# Nanobody substitutions against a KdsC family phosphatase

The surface covered by the nanobody, on a KdsC family phosphatase from Pseudomonadota, comprised hydrophobic strand and helix residues bordered by polar loops. All structures and effects reported here came from computation, and none was measured.

Target sequence: MTDVDGVLTNGYLYYTEQGESLKCFHARDGLGIRMLIEAGVHIAVISGRDSSVLRRRLADLGIYNYRLGVKDKKAACIEIMTELAIKKNNVLTVGDDTIDLPAFSCCGLSVAVADAPEYIKSVADITLRTCGGDGAFRELSDMILESKGKRDVYAHPDVFLSHIKSIQQ

Starting nanobody: QVQLQESGGGLVQAGGSLRLSCAASGTTSLIIYMGWYRQAPGKERELVAGIKLYDNGKYADSVKSRFTISRDNAKNTVYLQMNSLKPEDTAVYYCAARTFDRPREYYWGQGTQVTVSS

The two are predicted to dock like this:
């Protein structure tokens, strides 16, 4: 499970009088997400914010399991785990700030981005070396793929090209 | 599947120093945590120092400023530098680790005896 602002983005909000009009996503995170989905990893997004930009990004990535505009990320995390029939010890959560602490409490592995506040990093199981919006989710996806024995699939050009065709949906 | 090999224990006079080492093997999973715990006779096992992947060490108050934990991530090895040793530091010191694929499970070494004479 992942946060958006401060994890998939650097935390900047781009506003007009119509509301939030832009989000800046890192392209390597997008490929990391696609590779996890191909490897059979369930991806869920839990965000305190909701925007048409975010919904479009999620659709482009093929992420259909999300809870947007939520205040209680623990409740959202539990709901998603129940729907997927996934036990706590098989859930990883990545976040960047205090609002993510409830979700950290309901997972088997908690992950903070490098630029998270120190008190958030102190309670996370892992602190990433990469800042939010600067490829932090890609760093995490590579770790997940390695733990599943699939990193070499995406590190070799010939094998990677065969998997691009299977990713098309 | 994770195997932990401790070394560096022994007998030392009060005020002396020892350096413990613990090497992890038997896994391809990323080691996300390594720590040192100790158990004195008649007492429960207690945390001495722990270190997360890519993070600074954390210490029990009783050893803060005297002990330093460090790790070599390429070798999956953790070190405990123990300075200004006191008789109350006498215990069996255990290495512990947690892995990315089983993050709730602690793997333990066999322990190494540290004895500090007065």
């Amino acid at each position: 499970m992942t946060d958006v602002d401060g994890v998939l983005t650097n935390g900047y909000l781009y506003y007009t009088e119509q509301g939030e009009s832009l989000k800046c996503f890192h392209a390597r995170d997008g490929l990391g997400i696609r590779m996890l989905i191909e490897a059979g990893v369930h991806i869920a997004v839990i965000s305190g914010r909701d925007s048409s930009v975010l919904r479009r990004r999620l659709a482009d990535l093929g992420i259909y399991n999300y809870r947007l505009g939520v205040k209680d990320k623990k409740a959202a995390c539990i709901e998603i785990m129940t729907e997927l029939a996934i036990k706590k010890n098989n859930v990883l959560t990545v976040g960047d700030d205090t609002i993510d602490l409830p979700a950290f409490s309901c997972c088997g592995l908690s992950v903070a981005v490098a630029d998270a506040p120190e008190y958030i990093k102190s309670v996370a199981d892992i602190t990433l070396r990469t800042c939010g919006g600067d490829g932090a989710f890609r760093e995490l996806s590579d770790m997940i793929l390695e733990s599943k024995g699939k990193r070499d699939v995406y590190a070799h050009p010939d094998v990677f090209l065969s998997h691009i065709k299977s990713i098309q949906q | 599947q994770v195997q932990l090999q401790e070394s560096g224990g022994g007998l030392v006079q009060a005020g002396g120093s020892l350096r413990l080492s613990c090497a992890a093997s038997g896994t391809t999973s990323l080691i996300i945590y390594m720590g040192w715990y100790r158990q004195a006779p008649g007492k429960e096992r207690e945390l001495v120092a722990g270190i997360k992947l890519y993070d600074n060490g954390k210490y029990a108050d009783s050893v803060k400023s005297r002990f330093t934990i460090s790790r070599d991530n390429a070798k999956n090895t953790v070190y405990l530098q123990m300075n200004s040793l006191k008789p109350e530091d006498t215990a069996v010191y255990y290495c512990a680790a947690r892995t990315f694929d089983r993050p709730r499970e602690y793997y333990w070494g066999q322990g190494t005896q540290v004895t500090v004479s007065s």

Numbering is sequential along each chain rather than by an antibody scheme. Initially, binder Phe100 lay against target Leu92, Leu109, Ile126, Met143, Ile144 and Ser147, and binder Arg98 formed a salt bridge with target Asp125. Each mutant was made from, and compared with, the working design, the best obtained up to that point.

## Tyr54 to Arg, Asp55 to Gly, Gly57 to Pro, Arg104 to Thr

In silico, these CDR2 and CDR3 substitutions left affinity about the same, and they were not retained. Arg54 lay against target Arg129 as the tyrosine had, but brought like charges together. Thr104 gained a hydrogen bond to target Asn89, possibly offsetting that repulsion. Gly55 and Pro57 made no lasting contact.

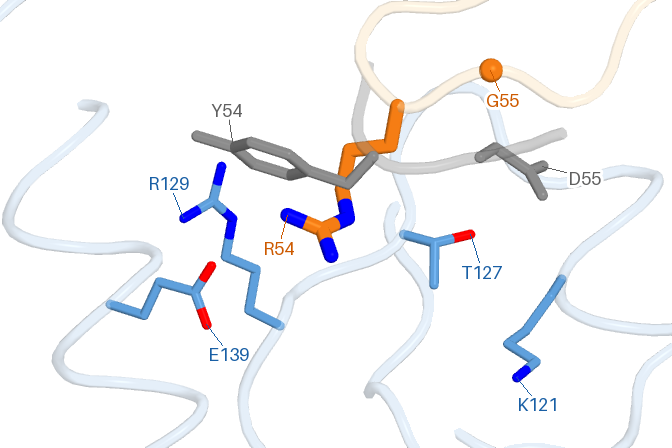
Tyr54 to Arg and Asp55 to Gly near target Thr127 and Arg129, with old side chains gray, new ones orange and target residues blue. In every panel, a dashed line is a polar contact in that particular model; some don't hold up in repeat predictions, and the text doesn't count them.

## Pro103 to Tyr, Arg104 to Lys

This CDR3 pair was annotated as affinity-reducing in the prediction. Pro103 had rested on target Leu109, while Arg104 only grazed Cys107 and Gly108. The mutant could not be placed reliably, so contacts offered no explanation, although losing proline may have loosened the loop.

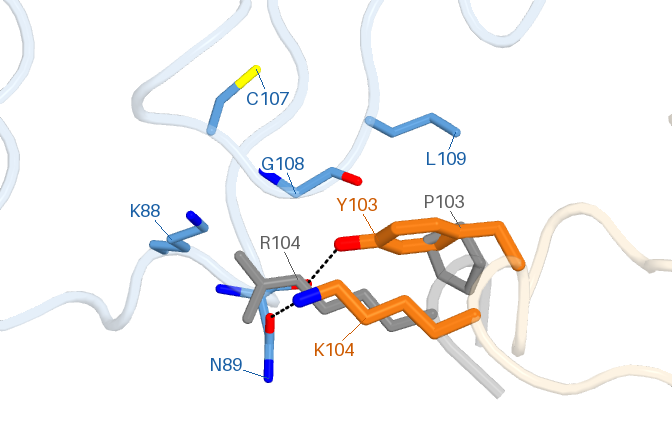
Pro103 to Tyr and Arg104 to Lys near target Asn89, Gly108 and Leu109.

## Leu30 to Tyr, Lys52 to Ile, Tyr54 to Leu, Pro103 to Leu

The computed verdict on this mutant, altered in every CDR, was an impaired binder. Its position on the target was uncertain. Lys52 had donated hydrogen bonds to the backbone of target Ser122 and Ala124, which isoleucine cannot do, but the side chains touching target Met143, Arg129 and Leu109 had also changed.

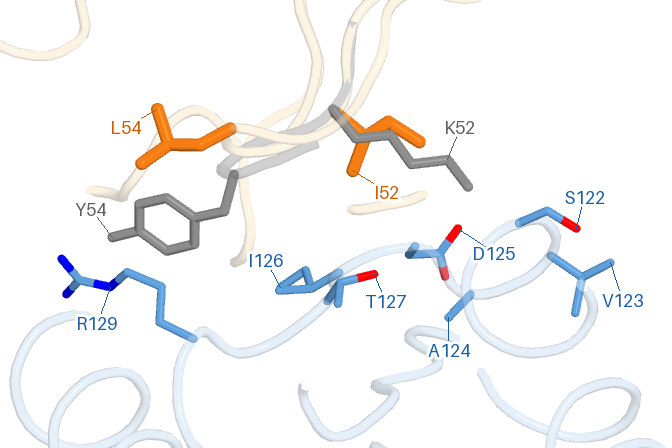
Lys52 to Ile and Tyr54 to Leu, superposed on the working design's pose, near target Ser122, Ala124 and Arg129.

## Lys52 to Ile, Phe100 to Val

Our calculations indicated that these CDR2 and CDR3 substitutions disfavored complex formation. No dependable binding mode emerged. Besides the loss of the lysine's hydrogen bonds, valine was probably too short to cover the hydrophobic patch around target Leu109 and Met143.

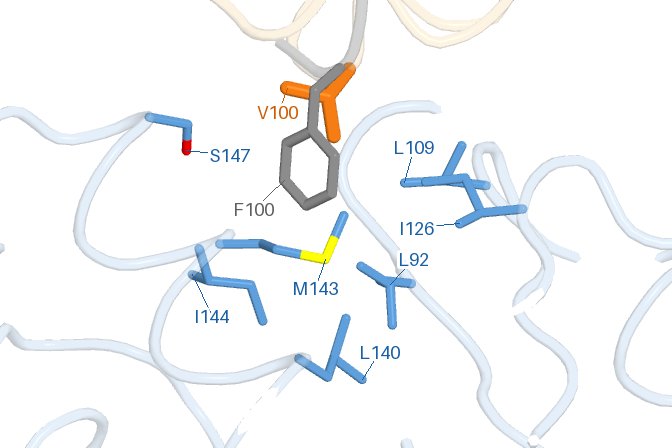
Phe100 to Val, superposed on the working design's pose, near target Leu92, Leu109 and Met143.

## Ile32 to Val, Lys52 to Val, Tyr54 to Trp, Arg104 to Trp

With these substitutions across the CDRs, the nanobody was expected to bind less avidly than the working design. Ile32 had touched target Ile126, but the new contacts could not be established. As in the previous two mutants, Lys52 was lost, making it a plausible but unproven cause.

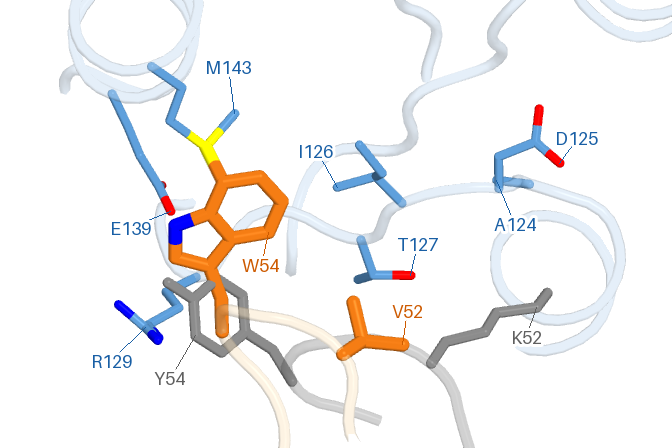
Tyr54 to Trp and Lys52 to Val near target Ala124, Asp125 and Arg129.

## Ser29 to Asn, Leu30 to Phe

With this CDR1 pair, the modelled interaction was reinforced, and the mutant became the working design. Whereas Ser29 had made no stable contact, Asn29 lay against target Ser147 and hydrogen-bonded to its backbone. Phe30 kept the leucine's contact with target Met143 and also reached Glu146, suggesting that a broad ring suited this helix face.

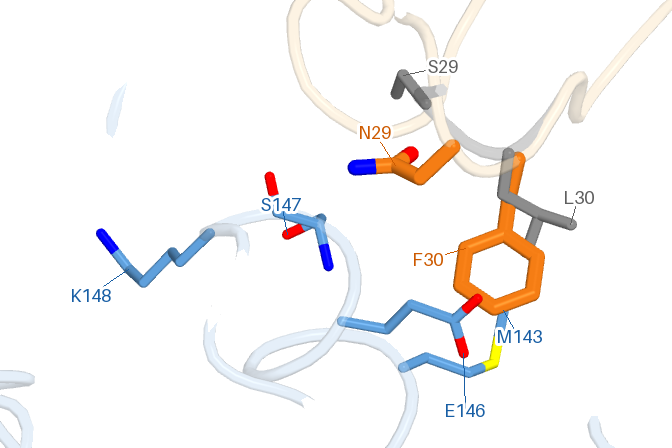
Leu30 to Phe and Ser29 to Asn near target Met143, Glu146 and Ser147.

## Phe100 to Met, Asp101 to Leu, Arg102 to Asn, Arg104 to Leu

In silico, these CDR3 substitutions raised affinity greatly, and all were carried forward. Met100 covered less of the patch than phenylalanine but retained target Leu109, Met143 and Ile144. Positions 101 and 102, previously unengaged, joined the interface: Leu101 met target Ser147 and Lys148, and Asn102 hydrogen-bonded to Asn89.

Arg104 had by then acquired a salt bridge to target Asp125 and a hydrogen bond to the Gly108 backbone. Leu104 exchanged these for packing against Lys88, Asn89 and Gly108, with a backbone hydrogen bond to Asn89. Binder Thr28 also engaged target Glu146, Ser147 and Gly149, while Asn29 lost its packing. Replacing charged residues with a wider spread of uncharged contacts probably helped, though no substitution could be credited alone.

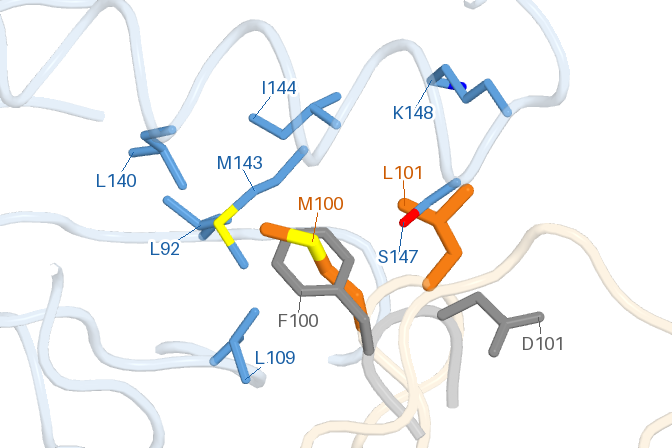
Phe100 to Met and Asp101 to Leu near target Leu109, Met143, Ile144 and Lys148.

## Ile32 to Val, Thr99 to Ile

The computed annotation for this pair was affinity-enhancing, and it entered the working design. Although smaller, Val32 in CDR1 touched target Leu109 as well as Ile126. Position 99 in CDR3 stayed off the target, so any effect there was presumably indirect. Binder Asn29 regained its packing on target Ser147, while Thr28 lost its hydrogen bond to Glu146.

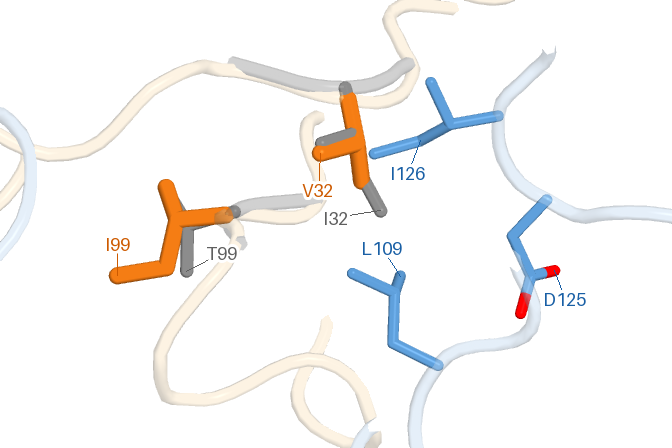
Ile32 to Val and Thr99 to Ile near target Leu109, Asp125 and Ile126.

## Tyr54 to Phe, Leu104 to Phe

This CDR2 and CDR3 mutant was predicted to be an impaired binder. Phe54 stayed against target Arg129 and reached Met143, but lacked the tyrosine's hydrogen bond to Arg129. Phe104 merely reproduced the leucine's contacts, making the missing hydroxyl the likelier explanation.

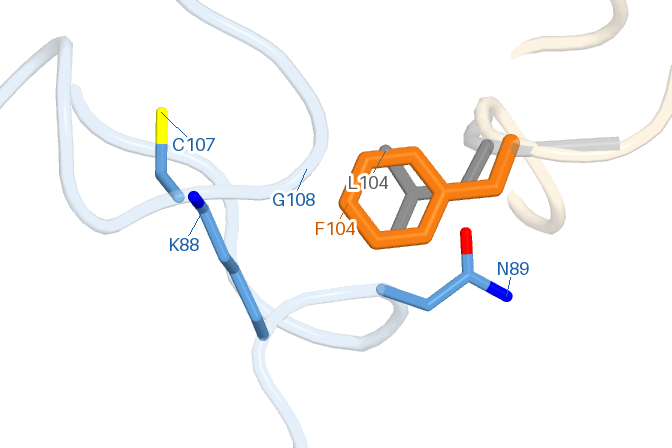
Leu104 to Phe near target Lys88, Asn89 and Gly108.

## Met100 to Ile, Asn102 to Glu

Our calculations indicated that these CDR3 substitutions strongly disfavored complex formation. Branched Ile100 gained target Leu92 but lost Ile144 and Ser147 on the helix. Glu102 only brushed target Asn89, forfeiting the asparagine's hydrogen bond, and binder Thr28 left target Gly149. Either substitution could have been responsible.

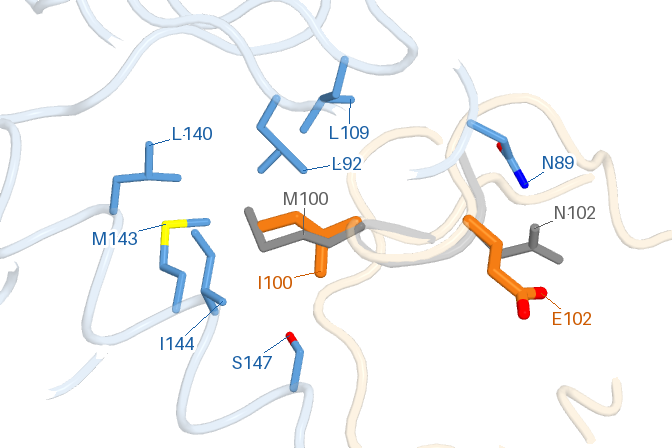
Met100 to Ile and Asn102 to Glu near target Asn89, Leu92 and Ile144.

## Val32 to Ile, Lys52 to Leu

The nanobody with this CDR1 and CDR2 pair was expected to bind less avidly. Ile32 touched the same target residues as valine. Leu52 rested against target Asp125 without bonding to the Ser122 and Ala124 backbone, again suggesting that this site needed a hydrogen-bond donor.

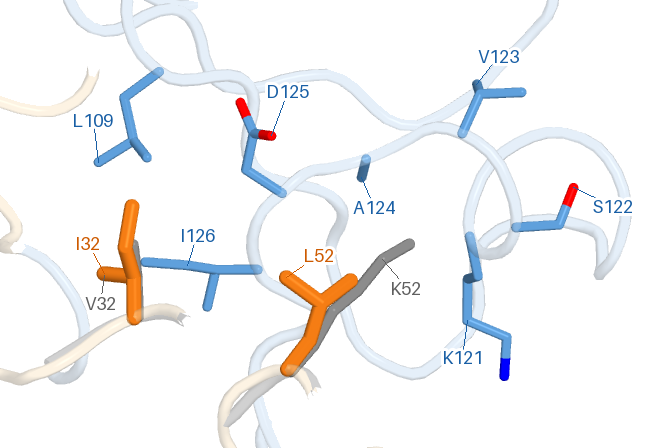
Val32 to Ile and Lys52 to Leu near target Ser122, Ala124, Asp125 and Ile126.

## Phe30 to Tyr, Leu101 to Phe

These CDR1 and CDR3 substitutions undermined the modelled interaction. Tyr30 added a hydrogen bond to target Glu146, and Phe101 added contact with Ile144. Both kept their predecessors' contacts, so the interface did not explain the decline.

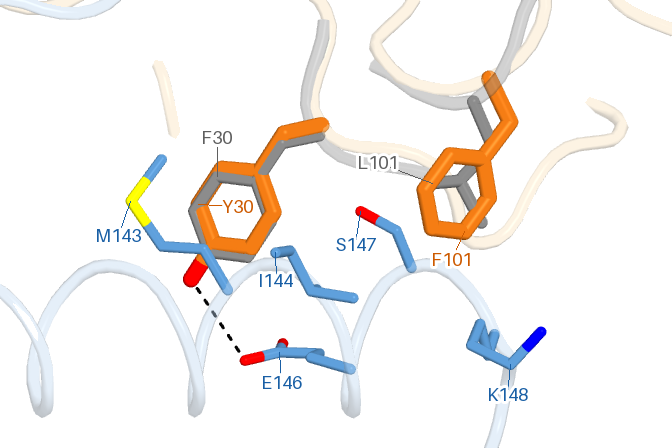
Phe30 to Tyr and Leu101 to Phe near target Ile144, Glu146 and Lys148.

## Asn29 to Ser, Phe30 to Leu, Met100 to Phe, Leu104 to Arg

In silico, these CDR1 and CDR3 reversions lowered affinity sharply. The mutant had no reliable placement. The replaced residues had contacted both the target's Met143 to Ser147 helix and its Asn89 loop, so both regions may have been disturbed together.

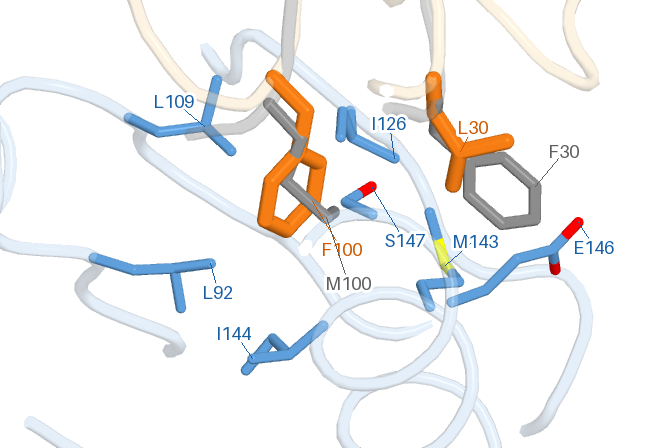
Met100 to Phe and Phe30 to Leu near target Leu109, Met143 and Glu146.

## Phe30 to Leu, Met100 to Phe

This pair of reversions was computed to be strongly affinity-reducing. Phe100 regained target Leu92 and Ile126, but Leu30 lost Glu146, and binder Thr28 and Asn29 no longer packed against target Gly149 and Ser147. Broader coverage by CDR3 apparently did not compensate for the reduced contact by CDR1.

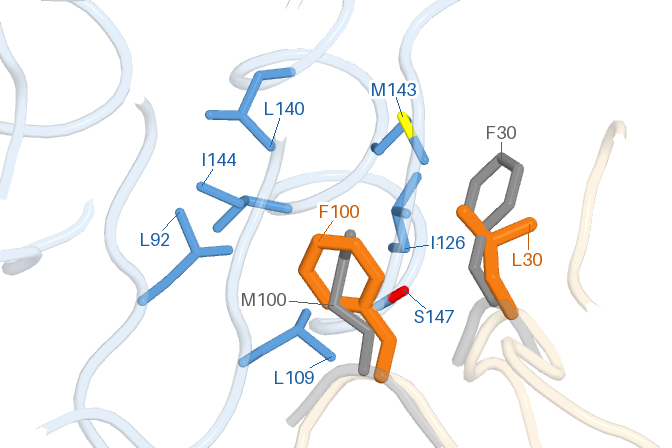
Met100 to Phe and Phe30 to Leu near target Leu92, Ile126, Met143 and Ser147.

## Phe30 to His, Tyr54 to Arg

The predicted verdict on this CDR1 and CDR2 mutant was an impaired binder. His30, like Tyr30, added a hydrogen bond to target Glu146. Arg54 gained a salt bridge to target Glu139 and contact with Met143, but replaced the hydrogen bond to Arg129 with a like-charge approach. That exchange, or the more polar ring against Met143, may have outweighed the gains.

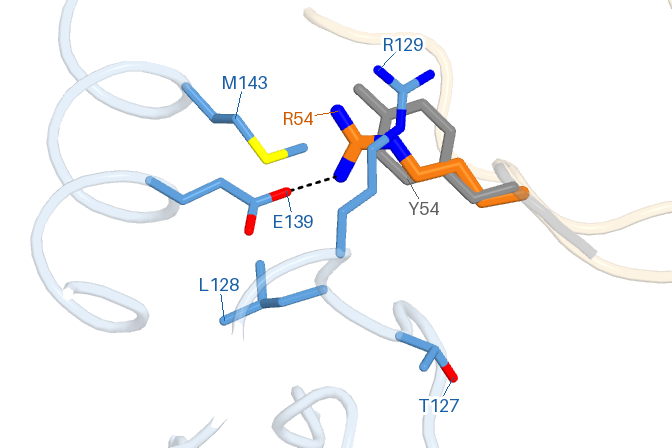
Tyr54 to Arg near target Arg129, Glu139 and Met143.

## Final design and preferences of the target

The best design was the one completed by Ile32 to Val and Thr99 to Ile. It was predicted to bind far better than the starting nanobody, with moderate confidence in the modelled interface.

Final sequence: QVQLQESGGGLVQAGGSLRLSCAASGTTNFIVYMGWYRQAPGKERELVAGIKLYDNGKYADSVKSRFTISRDNAKNTVYLQMNSLKPEDTAVYYCAARIMLNPLEYYWGQGTQVTVSS

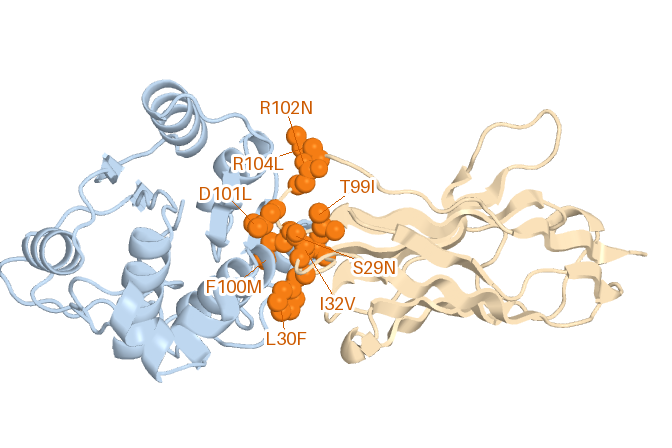
The final complex, with the target pale blue, the binder pale orange and side chains that differ from the start as orange spheres.

The predictions favored a hydrophobic center: flexible Met100 and small Val32 over the target's Leu109 patch, with Phe30 and Leu101 along its Met143 to Lys148 helix. At the margins they favored Thr28 and Asn29 near target Ser147, and uncharged Asn102, Pro103 and Leu104 against the target's Asn89 and Gly108 loops. The polar anchors were Lys52 to the target's Ser122 and Ala124 backbone, Tyr54 to Arg129, and Arg98, which was never varied, to Asp125.

The predictions disfavored mutants with aliphatic residues at binder position 52, branched residues at 100, glutamate at 102, polar rings at 30, phenylalanine at 54, or a replacement for Pro103. Additional contacts alone did not ensure improvement. Because substitutions were always tested in combination, these preferences remained inferences.